Q: The target is heme oxygenase: MTAPSKSLPLILSELRTATTRQHRVLEKRIPFFTVDLLLYTRLIEAYYGFYRPLENLLFPVATNIPGLDWLMRSKTPSLEADLYALGLDAAAIDAIPLCPFSLQPRSIADVLGVLYVLEGATLGGQSLRNGLYSRLGVDEHTGGRFFSVYGPSTLLMWRGFLACLYEVCDPVERAESVVAAQATFESFENWLERCEVLV

The starting minibinder is: MTEEEKQLAKNYAMLDKVLEKLNEEYGGNASELSDIQKEILVAQAQNIIDNNPGISDDDLEKLLAEHVDAYLSR

Here is the predicted structure of the unmutated complex.
């Protein structure tokens, strides 16, 4: 008798299947292994221009999701701190172009689909951290906070997010999460392309 | 080979070992990783080494496996 195979909860399996190609494309196009400090600064500006308006749209629903603890998960403050450390003043940050989102997430399922993309990025970001820090001469206080936002709690925060995600059991709601995740990946790639930070 | 190149090769071998074990847990259906995804996870192996001087191969494998398993759930 062989041990039973491990299976993923249905929502997670569906999200992974629907977004794997988009995820691979983005990871290939963002120049994490080759950025110098100038391009890194432009990358952080582009991330700020995406995260800030998106997180403002998420906020009204996200704060009401049990167990999510949205205030601990918002990345806009870390990106802003990085921009100040990289030499931008308040006026320069205020002038950063913002991604124009046409639809506001309205359901918990929509928000969790968006957050699947944003929270998943923290795992890759944490893995990239030491290489970026060494190559760029930054740390969590001097421009690299976004890549260490949860630090040693990174896996704990991911598992906590998954616990929220696993409450999405209804097939219609699962489909909403999948569509939201796909739309988020598409918007992020299109935005980074417009910001001219992709390879 | 430089010591860095030797360590990098060992990190790739460790990742392959971890992926094989995780693939067995998923009944042979674990997702295939792109070259960039492997490079990211190899960077994680080096982070663990850098943050845990003197770590044994067994402890490295265990910590890396936890991160890779989480990464594969993305």
């Amino acid at each position: 008798m062989t041990a039973p195979s491990k299976s993923l909860p249905l929502i997670l399996s569906e999200l992974r299947t629907a977004t794997t190609r988009q995820h691979r494309v983005l990871e290939k196009r963002i120049p994490f292994f080759t950025v110098d400090l100038l391009l890194y600064t432009r990358l952080i500006e582009a991330y700020y221009g995406f995260y800030r308006p998106l997180e403002n749209l998420l906020f009204p629903v996200a704060t009401n999701i049990p167990g999510l603890d949205w205030l601990m998960r918002s990345k806009t403050p870390s990106l802003e701190a990085d921009l100040y450390a990289l030499g931008l003043d308040a006026a320069a940050i205020d002038a950063i172009p913002l991604c124009p989102f046409s639809l506001q997430p309205r359901s918990i399922a929509d928000v969790l689909g968006v957050l699947y993309v944003l929270e998943g990025a923290t795992l890759g970001g944490q893995s990239l951290r030491n290489g970026l820090y060494s190559r760029l001469g930054v740390d969590e206080h001097t421009g690299g906070r976004f890549f260490s936002v949860y630090g040693p709690s990174t896996l704990l925060m991911w598992r906590g997010f998954l616990a929220c995600l696993y409450e999405v059991c209804d097939p219609v709601e699962r489909a909403e999460s999948v569509v939201a995740a796909q739309a988020t990946f598409e918007s992020f790639e299109n935005w980074l392309e417009r910001c001219e930070v992709l390879v | 080979m430089t010591e860095e190149e030797k360590q990098l090769a060992k990190n790739y071998a460790m990742l392959d070992k971890v992926l094989e074990k995780l693939n067995e847990e998923y009944g042979g259906n674990a997702s295939e990783l792109s070259d960039i995804q492997k490079e990211i996870l190899v960077a994680q192996a080096q982070n663990i080494i850098d943050n845990n001087p003197g770590i044994s191969d067994d402890d490295l494998e265990k910590l890396l496996a936890e991160h890779v398993d989480a990464y594969l759930s993305r």

A: The structures and outcomes that follow are all predictions, with no binding measurements behind them.

Q: What does valine in place of the binder's Ile36 do?

A: Ile36, on helix 2, rests against the target's Glu27 and Lys28. The mutation ranks better and gives the new parent. Valine keeps both contacts, while the binder's Glu25 gains a salt bridge to target Lys6 and its Glu32 backbone bonds to target Arg24. The smaller side chain may let the binder settle more comfortably.

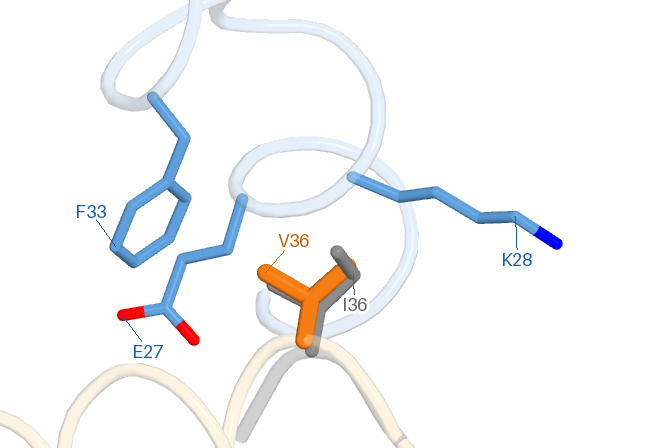
Valine (orange) in place of Ile36 (gray), with target Glu27, Lys28 and Phe33 in blue. Only one of the repeated predictions is pictured each time, with dashes for its possible hydrogen bonds; the text counts only contacts that most of the models share.

Q: And glutamine in place of Tyr71?

A: This helix 3 tyrosine hydrogen-bonds to the target's Glu27. The trial ranks far worse than the parent. No reliable complex is predicted, so one can only infer that glutamine lacks the ring's reach or bulk.

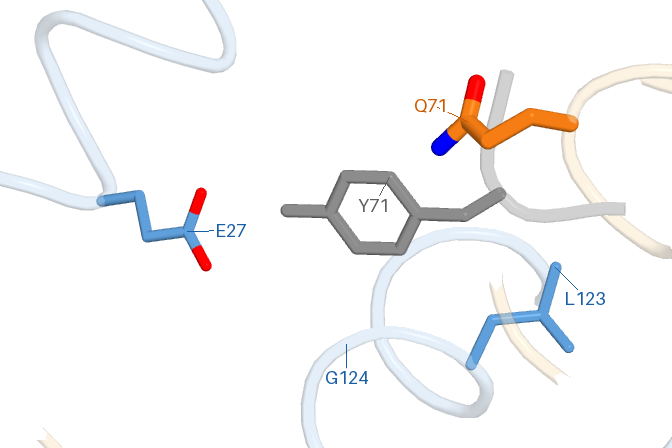
Glutamine in place of Tyr71, with target Glu27, Leu123 and Gly124.

Q: What about tryptophan in place of Glu25?

A: Glu25, on helix 1, meets the target's Lys6 through packing, a salt bridge and a hydrogen bond between backbones. The mutation is predicted to be harmful. Tryptophan lies along target Met1 to Pro4 instead, and the binder's Tyr26 leaves target Lys6 and Leu8. Touching a probably flexible chain end seems a poor trade.

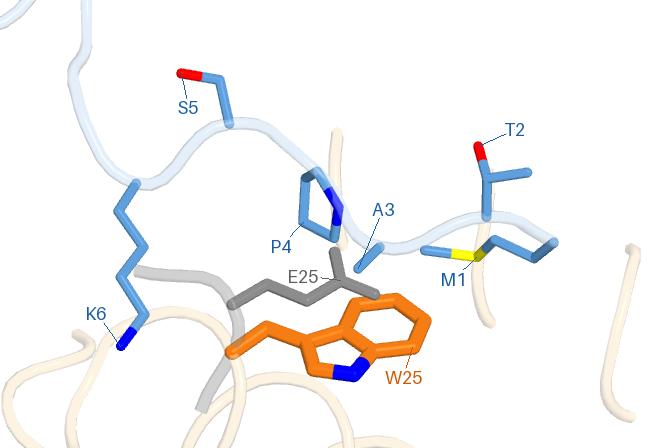
Tryptophan in place of Glu25, with target Met1 through Lys6.

Q: How does isoleucine in place of Glu39 fare?

A: Glu39, on helix 2, leans on the target's Phe33. Isoleucine ranks far worse. The binder has no dependable placement, and the old contact does not explain why a hydrophobic residue does so poorly.

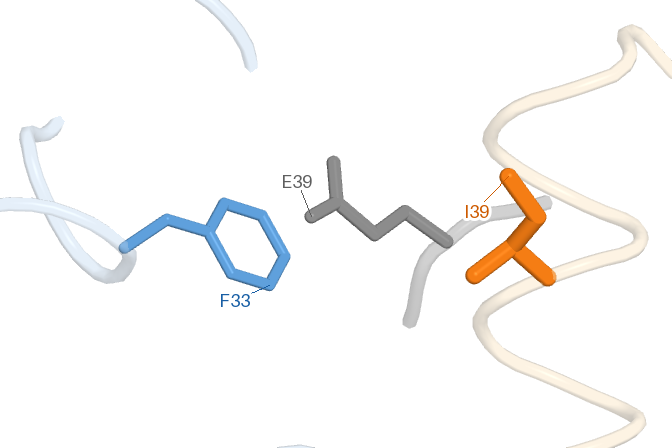
Isoleucine in place of Glu39, with target Phe33.

Q: What happens with threonine in place of Tyr71?

A: The parent's tyrosine bonds to the target's Glu27, and this mutation is predicted to be very harmful. No trustworthy pose emerges. Together with the glutamine trial, this suggests that a smaller polar group cannot substitute for the ring and its hydroxyl.

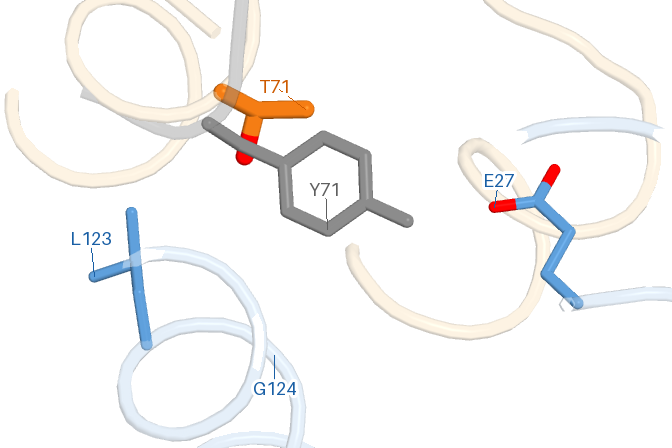
Threonine in place of Tyr71, with target Glu27, Leu123 and Gly124.

Q: And leucine in place of Asn51?

A: Asn51, on helix 2, only grazes the target's Asn130. The mutation is predicted to be harmless but no help, so the parent stays. Leucine finds no lasting partner, and the binder's Val36 and Asn47 lose contacts with target Glu27 and Gln126 respectively, apparently at little cost.

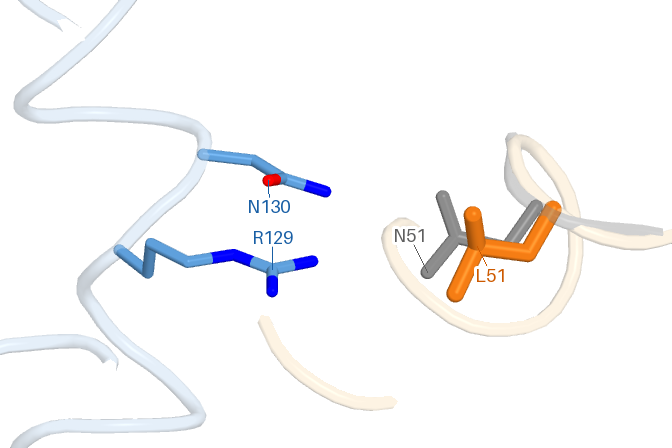
Leucine in place of Asn51, with target Arg129 and Asn130.

Q: What comes of arginine in place of Ser73?

A: Ser73, on helix 3, hydrogen-bonds to the target's Trp158. This trial ranks far worse and yields no convincing complex. A long, positive side chain may be crowded here, or repelled by the target's nearby Arg16.

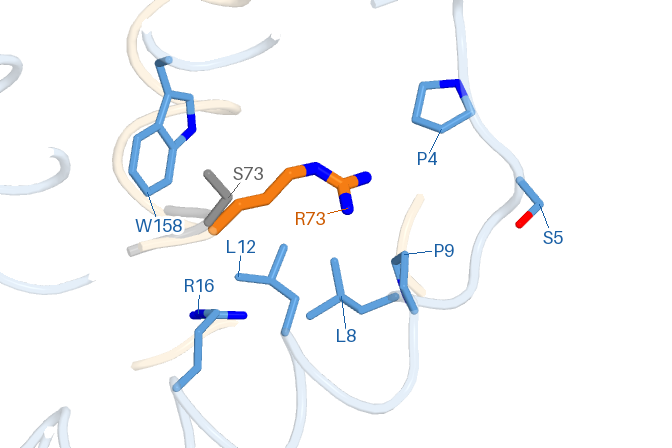
Arginine in place of Ser73, with target residues including Leu12, Arg16 and Trp158.

Q: How about phenylalanine in place of Arg74?

A: The binder's last residue forms a salt bridge with target Glu27, hydrogen-bonds to His23, Tyr116 and Gly120, and lies against His23, Gly120, Leu123 and Trp158. Phenylalanine ranks far better and is carried forward. Its ring sits among the target's His23, Tyr116, Gly120, Ala121, Trp158 and Phe185, and its backbone keeps the bond to Tyr116. This largely aromatic pocket probably suits a nonpolar ring more than a buried charge, even at the cost of a salt bridge.

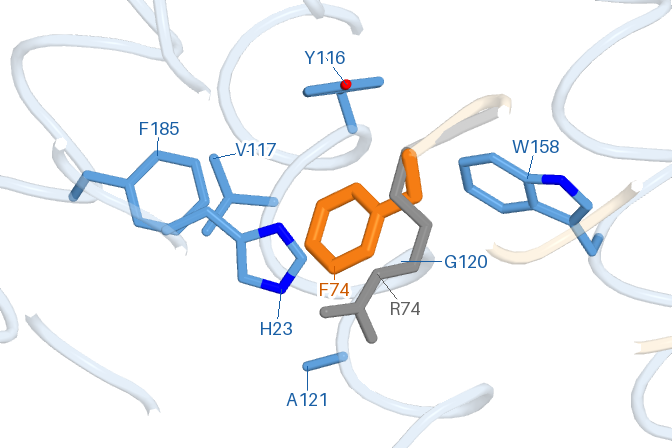
Phenylalanine in place of Arg74, with target residues including His23, Tyr116, Trp158 and Phe185.

Q: What does tyrosine in place of Ala43 change?

A: Ala43, on helix 2, just brushes the target's Ser127. The ranking is about level, and the parent is kept. Tyrosine reaches target Phe33, and the binder's Ser34 gains a hydrogen bond to target Glu27 while its Gln37 loses one. These and other exchanges may cancel out.

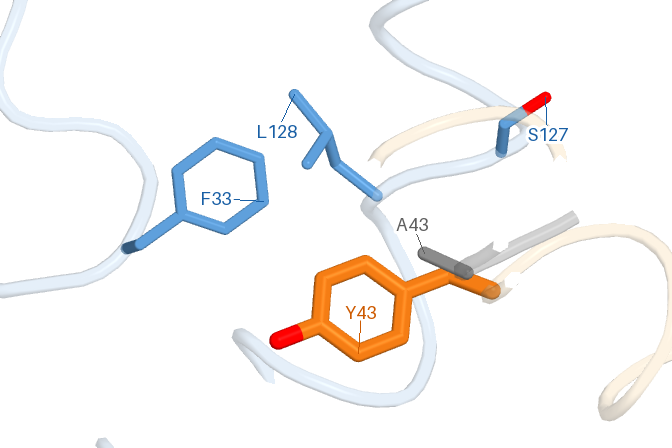
Tyrosine in place of Ala43, with target Phe33, Ser127 and Leu128.

Q: What about leucine in place of Gln37 together with histidine in place of Phe74?

A: Gln37, on helix 2, hydrogen-bonds to the target's Glu27, and the binder's Phe74 fills the aromatic pocket. The pair is predicted to be very harmful, leaving the pose uncertain. Leucine cannot make that bond and histidine is more polar than phenylalanine, so either could be responsible.

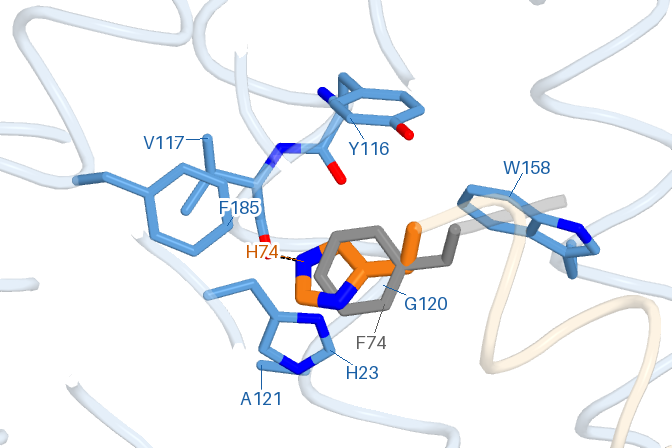
Histidine in place of Phe74, with target residues including His23, Tyr116, Trp158 and Phe185.

Q: And lysine in place of Glu25 with tryptophan in place of Glu39?

A: Glu25 pairs with the target's Lys6, and Glu39 touches the target's Phe33. The combination ranks worse. Tryptophan still meets Phe33, but lysine moves to target Leu8, and the binder's Ser31 loses its bond to target Arg16. Repulsion between the two lysines is plausible, though this trial cannot separate the mutations.

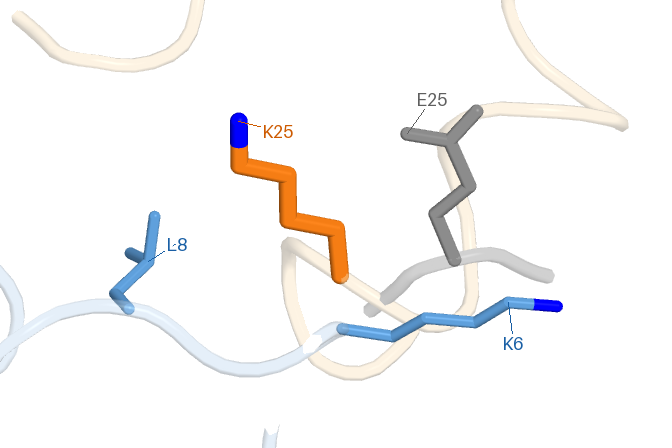
Lysine in place of Glu25, with the old binder laid onto the new pose near target Lys6 and Leu8.

Q: How does glutamine in place of Val36 do?

A: The valine sits against the target's Glu27 and Lys28. Glutamine ranks far worse. It bonds to the backbone of target Glu27 and touches Phe33 but leaves Lys28, while the binder's Gln37 loses its bond to Glu27. Since valine also outranks isoleucine, the spot seems to favor a compact nonpolar residue.

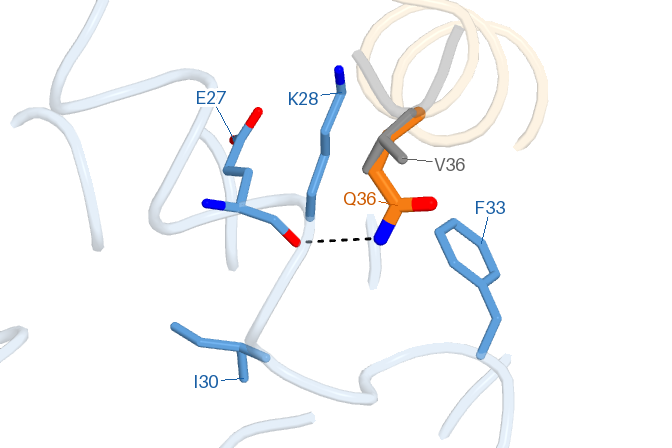
Glutamine in place of Val36, with target Glu27, Lys28, Ile30 and Phe33.

Q: What follows from methionine in place of Glu66?

A: Glu66, on helix 3, scarcely reaches the target's Leu155 and Arg159. The mutation is predicted to be harmful. Methionine settles on Leu155, but the binder's His67 loses its contacts with target Leu123 and Ser127, which probably outweighs the gain.

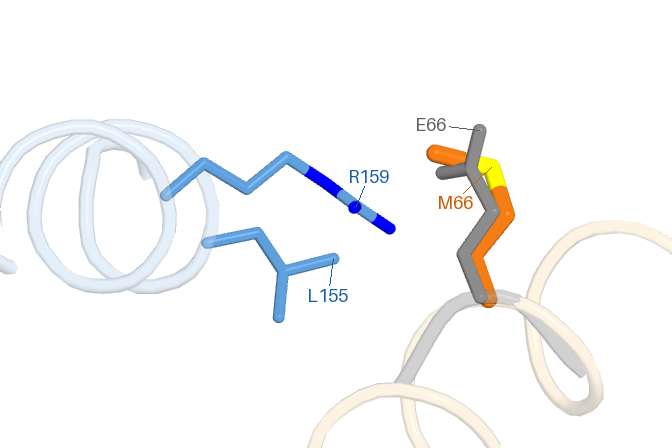
Methionine in place of Glu66, with target Leu155 and Arg159.

Q: And leucine in place of Glu25 with arginine in place of Phe74?

A: The parent's Glu25 bonds to target Lys6, and its Phe74 occupies the pocket. Together the mutations rank far worse. Leucine keeps the backbone bond to Lys6 without the salt bridge, and arginine pairs with target Glu27 again but misses Ala121 and Phe185. The earlier single mutation at position 74 suggests that arginine explains much of the drop; leucine's share is unknown.

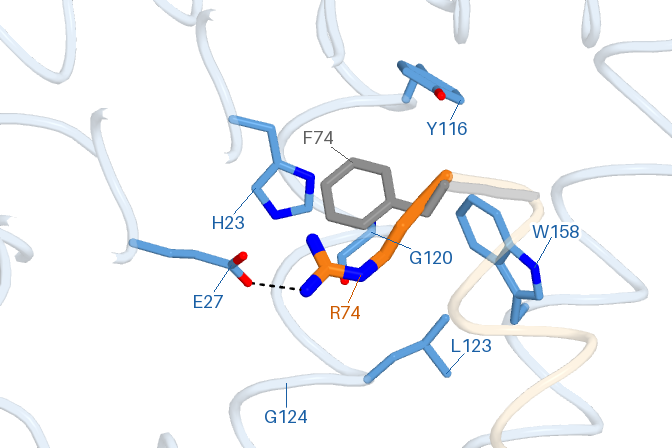
Arginine in place of Phe74, with target residues including His23, Glu27, Leu123 and Trp158.

Q: What about proline in place of Ser31 with aspartate in place of Asn51?

A: Ser31, in a binder loop, hydrogen-bonds to target Arg16, while Asn51 lightly touches target Asn130. The pair is predicted to be helpful and is kept. Proline nestles against the target's Leu8 and Arg16, aspartate forms a salt bridge with its Arg129, and the binder's Asp50 gains a bond to target Asn130. A stiffer loop, the new charge pair or both could account for this.

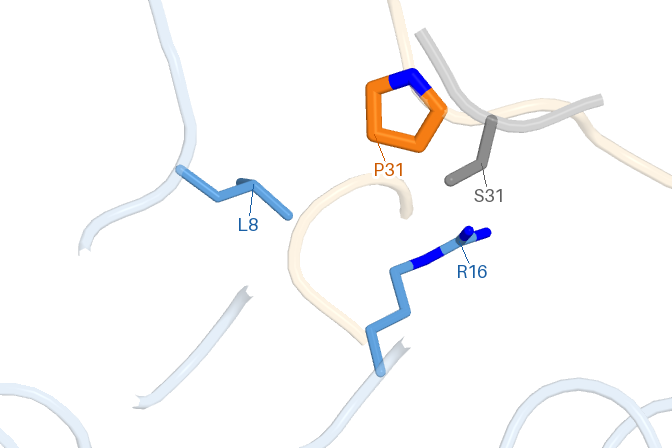
Proline in place of Ser31, with target Leu8 and Arg16.

Q: Which design ranks best overall?

A: The one carrying Pro31, Val36, Asp51 and Phe74. It ranks far better than the start, and its interface is predicted with confidence.

Its sequence is: MTEEEKQLAKNYAMLDKVLEKLNEEYGGNAPELSDVQKEILVAQAQNIIDDNPGISDDDLEKLLAEHVDAYLSF

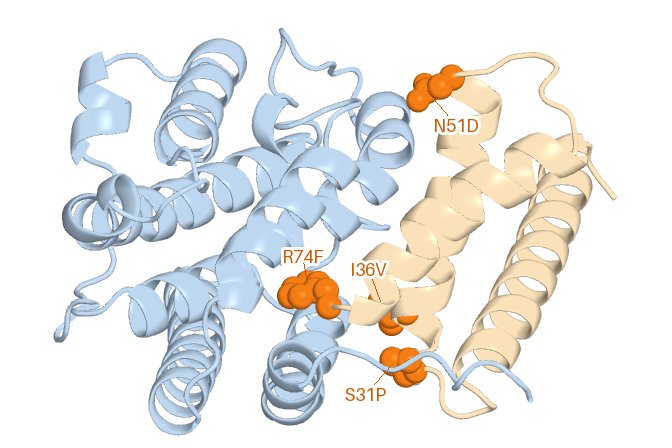
The final complex, with the target pale blue, the binder pale orange and side chains that differ from the start as orange spheres.

Q: What does this target want from a binder?

A: The predictions favor a nonpolar aromatic ring at binder position 74, in the pocket lined by the target's His23, Tyr116, Trp158 and Phe185. Around target Glu27, they favor a compact valine at 36 and tyrosine at 71, with glutamine at 37 adding a hydrogen bond. They also favor keeping the small serine at 73 beside target Trp158, and glutamate at 39 and 66.

Acidic residues at 25 and 51 complement the target's Lys6 and Arg129, and proline at 31 fits against its Leu8 and Arg16, although the mutations at 31 and 51 are supported only as a pair.

The predictions disfavor arginine at 73 or 74, smaller polar residues at 71, glutamine at 36, isoleucine at 39, and hydrophobic replacements at 25 or 66 that gain contacts while costing a neighboring residue its own.